# Fitting a minibinder to a rubrerythrin's helical face

How do you grip a surface that is greasy and charged at once? On this rubrerythrin family protein from Eubacteriales, the site is a helical face where leucine, isoleucine and alanine sit among acidic side chains, with the chain's tail running alongside. A binder has to cover the nonpolar patches while leaving each carboxylate either a partner or access to water.

The target sequence: MDYLELLQRNLVDEIEATRAYAATMAMAPPGDIPVLLELLADETDHIAHVAQLISQQTGNPVDYSALVSGVE

The starting minibinder, 82 residues long: NAFIDFQKQRAKLIRFAKKLAKEKEGKSDEEIREKMQEKLEELKEALRKAAKEKGFSPEIQKEIDKELDALKEFLLGAILNN

Structure prediction before any mutation:
């Protein structure tokens, strides 16, 4: 397993985490919404950081179209 | 890298939504929607400047704008439905 493959797996995991927080908010009591929003924002920052590491390995930008479609 | 810039704008909009969720007492739904729209336009302008500097294609810019619009609606749902 090479380093780039591990980073790509981590990126997928971070994206899935944002999806999980988004789904969790649909059932959350109103008082928990601010905490869940902060968790969602933090995972979004993680996506940006891992994507930067991937771009450093490949010399190319991360493919925007394939990854963004999973935001909802 | 357009993807990275998009994630940064997403995070900013999400944190602004958190601020509005904490401040929504005493505000109408319409006022909250207006403030979210104002913030969204601010972030789209910042992204247009980054796109000019980094050479994002018009197709990528259009997709980012669409995704930020969808994110705004999601965040308003989370704030106002509860």
């Amino acid at each position: 397993m090479d380093y780039l493959e591990l980073l790509q797996r981590n990126l997928v995991d971070e994206i899935e985490a944002t999806r999980a927080y988004a789904a969790t908010m649909a059932m959350a009591p109103p008082g928990d919404i601010p905490v869940l929003l902060e968790l969602l924002a933090d995972e979004t920052d993680h996506i940006a950081h891992v994507a930067q590491l991937i771009s450093q390995q490949t010399g190319n930008p991360v493919d925007y179209s394939a990854l963004v479609s999973g935001v909802e | 890298n357009a993807f990275i810039d998009f994630q940064k704008q997403r995070a900013k909009l999400i944190r602004f939504a958190k601020k509005l969720a904490k401040e929504k007492e005493g505000k109408s739904d319409e006022e909250i929607r207006e403030k979210m729209q104002e913030k969204l336009e601010e972030l789209k302008e910042a992204l247009r400047k980054a796109a000019k500097e980094k050479g994002f294609s018009p197709e990528i810019q259009k997709e980012i704008d669409k995704e930020l619009d969808a994110l705004k609606e999601f965040l308003l749902g989370a704030i106002l439905n509860n």

Every structure here, and the effect of every mutation, is inferred from a computer prediction rather than measured.

At the start, the binder's first helix lies along the site. Its Phe3 sits against target Ile47, Ala51 and the tail, its Ile14 covers target Leu37, Leu40 and Ala41, and its Arg15 and Lys18 pair with the target's acids. The binder's third helix meets the tail and rests Phe74 on target Ala22 and Met25.

Each variant is made from the best design so far, the baseline, and compared with it. All mutations are in the binder, and target residues are always labelled as such.

## The third helix and the target's tail

The first variant has glutamine in place of Glu63 and tyrosine in place of Glu67, and its predicted affinity falls sharply. In the baseline, these third-helix glutamates lie against target Tyr64 and Val68, respectively. The variant cannot be placed reliably on the target, so there are no new contacts to read, and this pair alone cannot tell us which mutation matters.

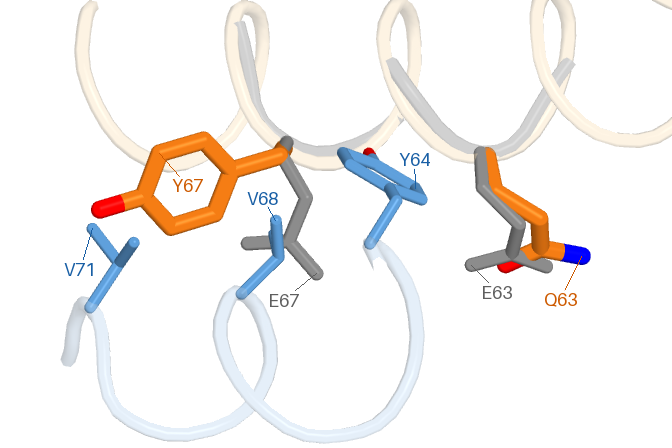
Glutamine in place of Glu63 and tyrosine in place of Glu67, overlaid on the earlier pose, with old side chains gray, new ones orange, and target Tyr64, Val68 and Val71 blue. Throughout, dashed lines are the polar contacts of just the one model drawn; the text counts only contacts that most of the models share.

The bottom line on glutamine in place of Ile64 is improved predicted binding. The isoleucine touches target Tyr64 and shares a backbone hydrogen bond with it, whereas the glutamine has no lasting contact with the target. Arg10 also leaves target Thr44. These losses do not explain the gain, though a polar side chain may simply suit this spot better. This variant becomes the baseline.

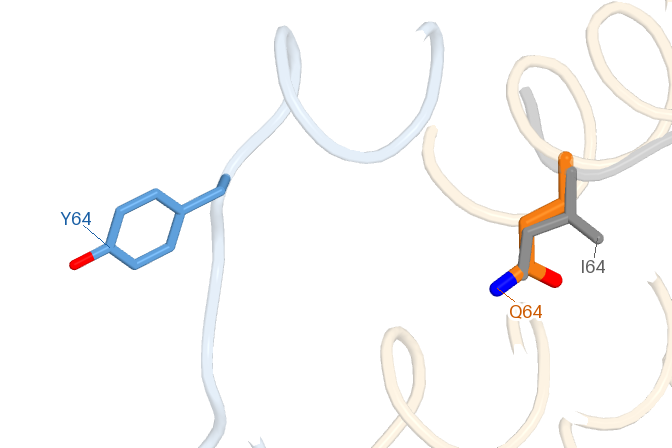
Glutamine in place of Ile64, with target Tyr64.

## The acidic stripe

Set against the baseline, a variant with arginine in place of Lys8 and glutamate in place of Lys18 is predicted to bind about the same. On the first helix, Lys8 only grazes target Ala48, while Arg8 settles against it and hydrogen bonds to target Gln52. Glu18, however, turns a salt bridge with target Glu38 into a meeting of like charges, and Arg15 loses its own bridge to that residue. A gain and a loss may be cancelling. Neither mutation is kept.

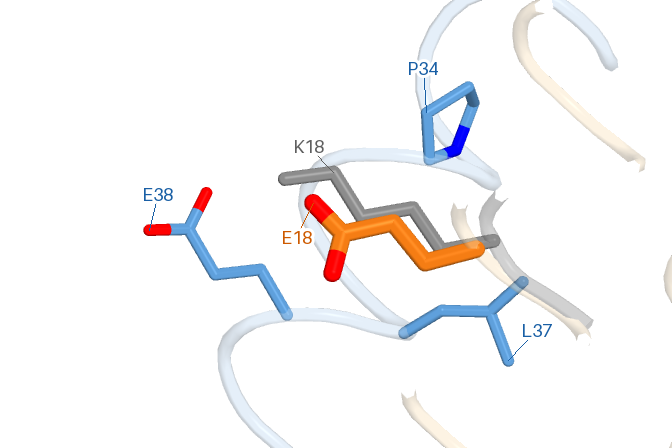
Glutamate in place of Lys18, beside target Pro34, Leu37 and Glu38.

The model suggests that histidine in place of Arg15, with methionine in place of Ala78, greatly hinders recognition of the target. Histidine still touches target Ala41, but it is short and mostly uncharged, and the arginine's salt bridges to target Glu38, Asp42 and Asp45 vanish. So does the bridge from Lys18. On the third helix, Met78 makes fuller contact with target Met25 and Ile33 than alanine does, which leaves the lost charge pairing as the likelier cause.

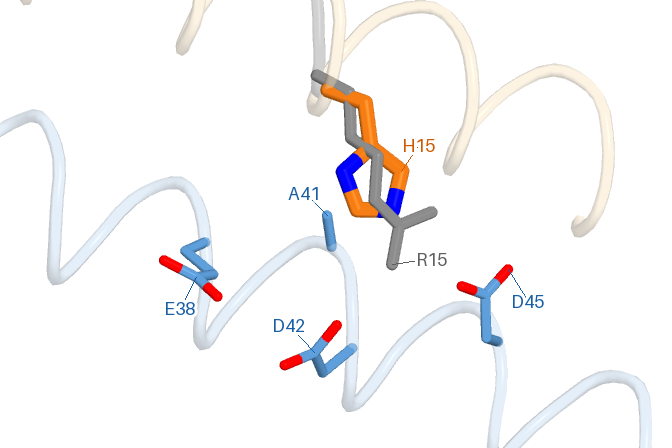
Histidine in place of Arg15, among target Glu38, Ala41, Asp42 and Asp45.

## Around the target's tail

Swapped into the baseline, leucine in place of Ile4 and alanine in place of Glu67 severely impair modelled binding. Ile4 ordinarily rests on target Ala51 and Gln52, and Glu67 now lies against target Ser69. One mutation moves a branch point and the other removes a charge, but with no trustworthy pose their effects cannot be separated.

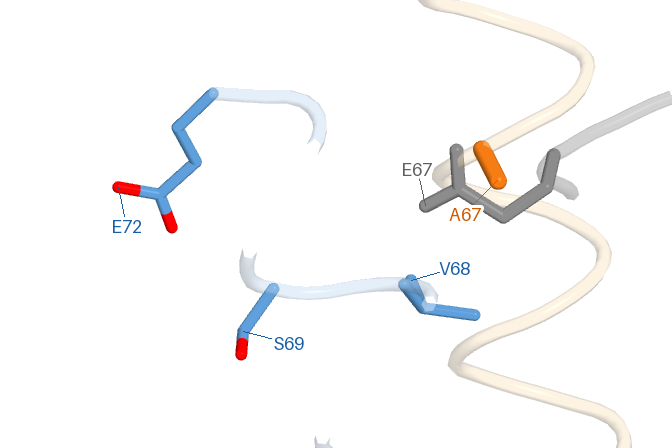
Alanine in place of Glu67, near target Val68, Ser69 and Glu72.

With tyrosine in place of Phe3 and isoleucine in place of Glu67, computed affinity drops steeply. Phe3 sits among target Ile47, Ala51, Val62 and Val68, nonpolar company that may not welcome a hydroxyl, while isoleucine makes position 67 greasy beside target Ser69. Either could matter, and the model settles on no clear arrangement.

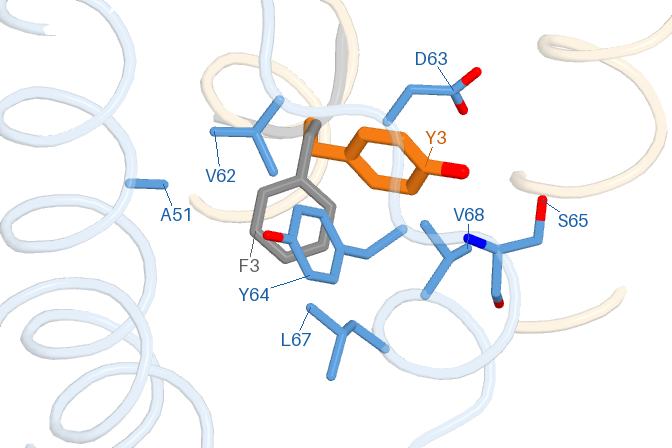
Tyrosine in place of Phe3, overlaid on the earlier pose near target Ala51, Val62, Tyr64 and Val68.

For valine in place of Glu67 and tyrosine in place of Asn82, the verdict is much poorer predicted binding. Asn82, at the binder's very end, only brushes target Ala28 and Pro30. The variant's placement is again uncertain, and suspicion falls on the recurring loss of Glu67.

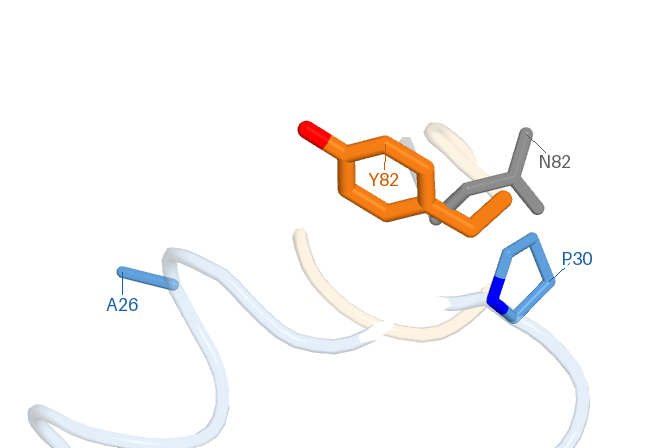
Tyrosine in place of Asn82, overlaid on the earlier pose near target Ala26 and Pro30.

So how does tyrosine in place of Glu67, alone, compare with the baseline? It is predicted to bind far more weakly. This single mutation is enough to leave the complex without a dependable pose. The glutamate's modest contact with target Ser69 does not explain such sensitivity, although its charge or polarity may help set how the third helix meets the tail.

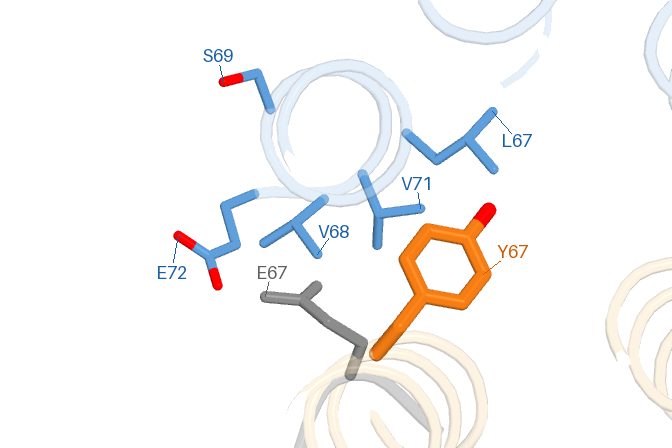
Tyrosine in place of Glu67, with target Val68, Ser69, Val71 and Glu72.

Our model suggests that glutamine in place of Glu63, alone, has little effect on recognition. Glu63 has no persistent target contact in this baseline, and glutamine reaches target Tyr64 without apparent benefit. It is not kept, but it points to position 67 as the probable trouble in the first variant.

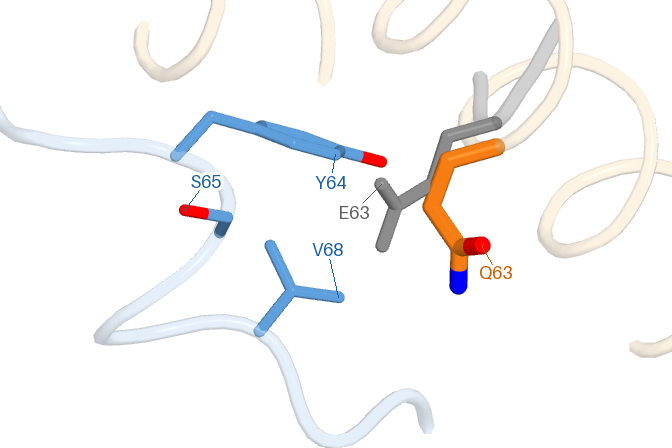
Glutamine in place of Glu63, near target Tyr64, Ser65 and Val68.

Introduced together, tryptophan in place of Lys8 and tyrosine in place of Glu63 leave predicted binding essentially unaltered. Tryptophan, like the lysine, merely skims target Ala48. Tyr63 leans on target Tyr64 and Val68, but Phe3 loses its contact with that valine, so the added bulk may only redistribute the packing. The baseline stands.

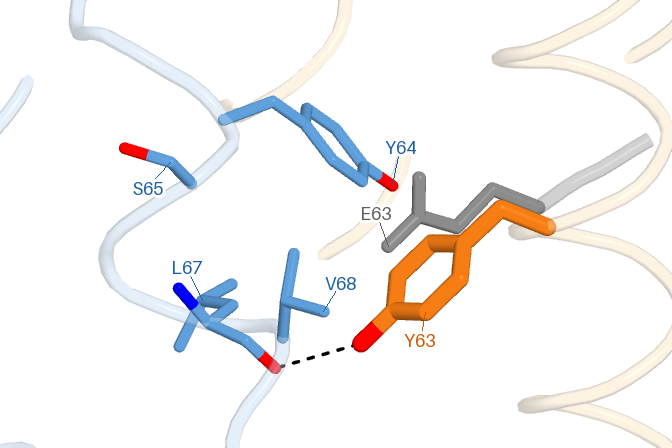
Tyrosine in place of Glu63, beside target Tyr64, Ser65, Leu67 and Val68.

## The middle of the helical face

With methionine in place of Gln7 and serine in place of Ala11, predicted affinity increases. Both lie on the first helix. Gln7 touches target Ile47 and Ala48, and methionine keeps these while adding target Thr44 and Val68, its flexible nonpolar chain spanning helix and tail. Serine retains alanine's contact with target Thr44 and adds a hydrogen bond to target Asp45. Ile14 now reaches that threonine too. Either mutation could account for the gain, and both pass into the new baseline.

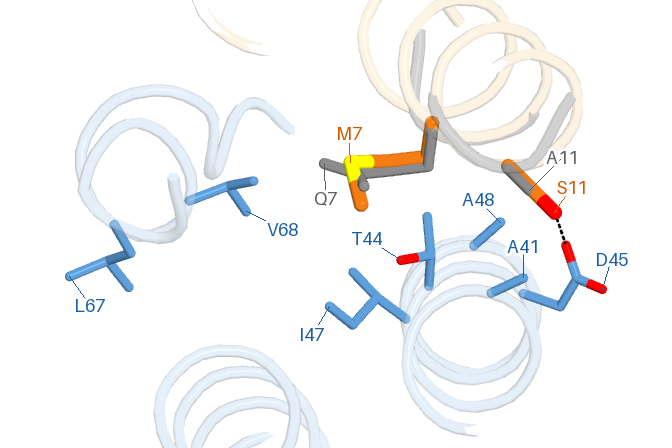
Methionine in place of Gln7 and serine in place of Ala11, with target Thr44, Asp45, Ile47, Ala48 and Val68.

The upshot of isoleucine in place of Ala17 and tyrosine in place of Ile79 is much poorer computed binding. On the first helix, Ile17 presses on target Leu37, which alanine hardly reaches. On the third, Tyr79 gives up the isoleucine's light touch on target Ile33 and Leu37. Far away, Phe3 changes partners along the target's tail, hinting that the larger side chains shift the binder's seating.

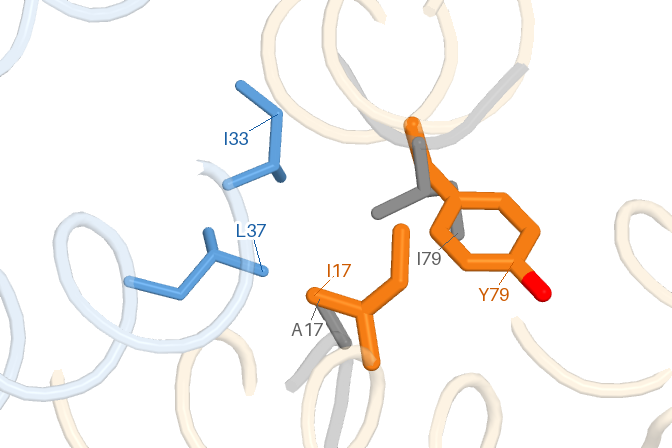
Isoleucine in place of Ala17 and tyrosine in place of Ile79, with target Ile33 and Leu37.

## The pocket between helix and tail

Compared with the baseline, the variant with asparagine in place of Phe3 and valine in place of Ala78 is expected to bind more weakly. By now the phenyl ring touches target Ile47 and Ala51, the stretch from target Val62 to Ser65, and target Val68. Asparagine hydrogen bonds to the backbone of target Val62 and touches target Tyr64 and Leu67, but lets go of the helix side of the pocket. Val78 fits more closely against target Met25 and Ile33, apparently without making up for the missing ring.

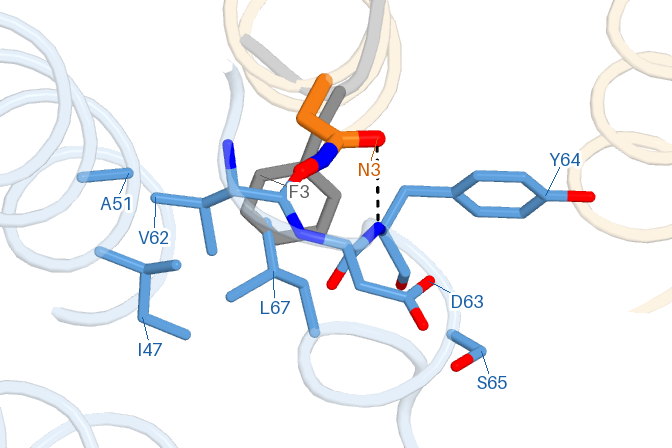
Asparagine in place of Phe3, among target Ile47, Ala51, Val62, Tyr64 and Leu67.

The model suggests that tyrosine in place of Phe3, on its own, hinders recognition. The ring stays on target Ile47, Ala51, Val62 and Tyr64, and gains a hydrogen bond to the backbone of target Leu67. Other contacts rearrange, however: Met7 loses target Val68, Ile14 loses target Thr44, and Glu67 moves from target Ser69 to Val68. Accommodating the hydroxyl seems to cost more than its hydrogen bond returns.

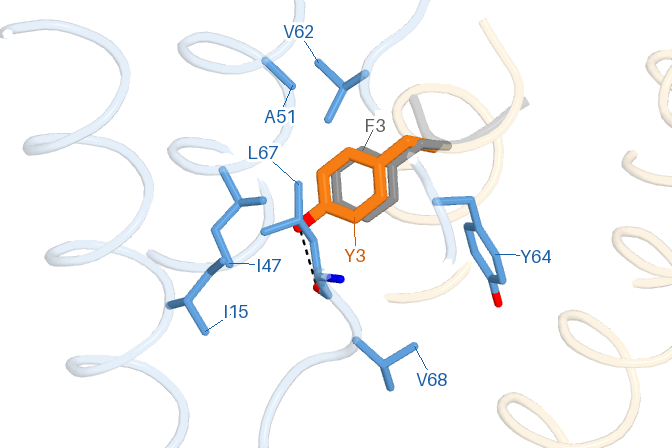
Tyrosine in place of Phe3, among target Ile47, Ala51, Val62, Tyr64 and Leu67.

## Along the binder's first and third helices

Placed in the baseline, lysine in place of Leu71 and aspartate in place of Leu75 badly impair predicted binding. These third-helix leucines scarcely engage the target, with only Leu75 brushing target Leu37, yet the variant has no reliable docked position. They may support the binder's own helix packing, where charges would be costly to bury.

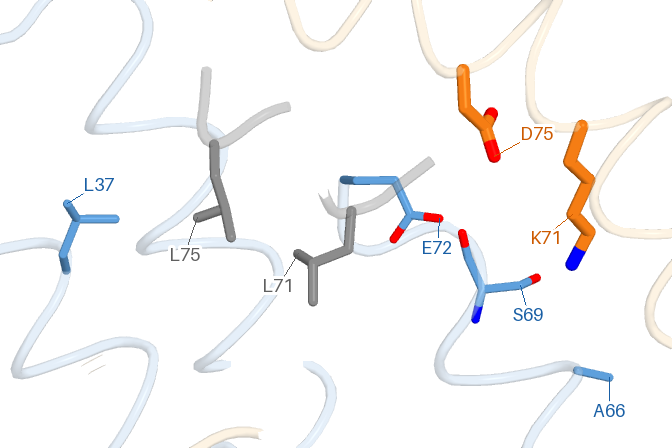
Lysine in place of Leu71 and aspartate in place of Leu75, overlaid on the earlier pose with target Leu37, Ala66, Ser69 and Glu72.

With serine in place of Met7 and tryptophan in place of Asn81, modelled affinity decreases greatly. Serine reaches only target Ala48, abandoning target Thr44, Ile47 and Val68. Near the binder's end, Trp81 finds no stable contact where asparagine grazes target Pro30. The space left at position 7 is a plausible cause, though the tryptophan may contribute.

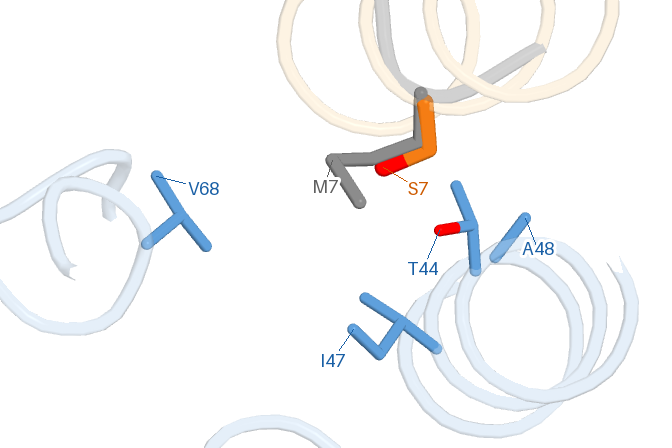
Serine in place of Met7, with target Thr44, Ile47, Ala48 and Val68.

The bottom line on arginine in place of Glu67 and lysine in place of Leu75 is far poorer predicted binding. Glu67 touches target Ser69 and sits near the like charge of target Glu72, so a reversal looks attractive on paper. No convincing pose emerges, though, and since a charge also replaces the leucine near target Leu37, the blame cannot be assigned.

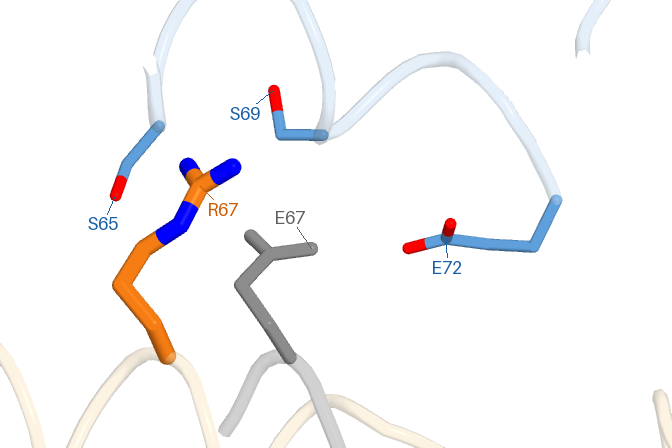
Arginine in place of Glu67, overlaid on the earlier pose near target Ser65, Ser69 and Glu72.

Next to the baseline, a variant with valine in place of Ala17 and methionine in place of Asn81 is predicted to bind much more weakly. Valine, like alanine, only just reaches target Leu37, and Met81 has no steady partner. Phe3 slips from target Asp63, Ser65 and Val68 toward target Leu67. Contacts at the mutated positions do not explain so large a drop.

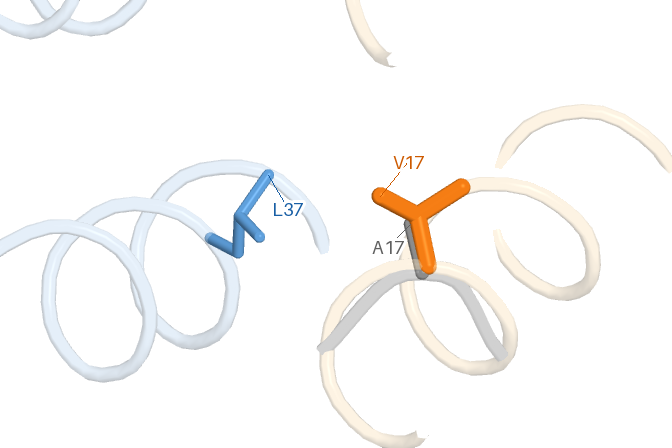
Valine in place of Ala17, with target Leu37.

Our model suggests that lysine in place of Ser11 strongly hinders recognition. Lysine stays on target Thr44 and replaces the hydrogen bond to target Asp45 with a salt bridge. But Arg15, a helical turn away, loses target Ala41 and its bridge to target Asp42, and Ile14 comes off target Thr44. The long cation probably crowds its neighbours in a way that alanine and serine do not.

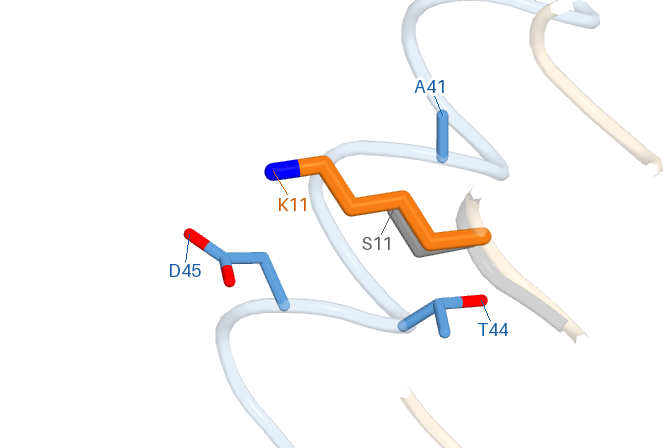
Lysine in place of Ser11, facing target Ala41, Thr44 and Asp45.

## The whole interface

The best design carries glutamine in place of Ile64, methionine in place of Gln7 and serine in place of Ala11. It is predicted to bind far better than the starting design, with a confidently modelled interface.

Its sequence: NAFIDFMKQRSKLIRFAKKLAKEKEGKSDEEIREKMQEKLEELKEALRKAAKEKGFSPEIQKEQDKELDALKEFLLGAILNN

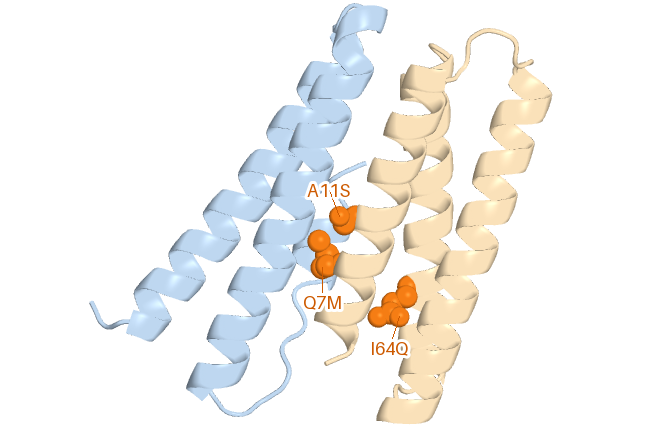
The final complex, with the target pale blue, the binder pale orange, and the binder's changed side chains Met7, Ser11 and Gln64 as orange spheres.

The predictions favor a first helix that matches the target's alternating chemistry. For the nonpolar patches, that means phenylalanine at binder position 3, ahead of tyrosine, with Ile4 and Ile14 covering the target helix. In the middle, they favor a long nonpolar side chain at 7 together with a small hydrogen bonder at 11. Arg15 serves the acidic stripe at target Asp42 and Asp45, while Lys18 appears more negotiable.

On the third helix, they favor glutamine over isoleucine at 64 and keeping glutamate at 67. Every variant lacking Glu67 fares far worse, although only tyrosine is tested there alone. Phe74 supplies packing but is never varied, and binder positions 8 and 63 tolerate the changes tried.

The predictions argue against charges at Leu71 and Leu75 and, more tentatively, extra bulk at Ala17 or near the binder's end, all on the evidence of paired mutations. They also disfavor a new hydrogen bond or salt bridge that comes at the price of the contacts around it.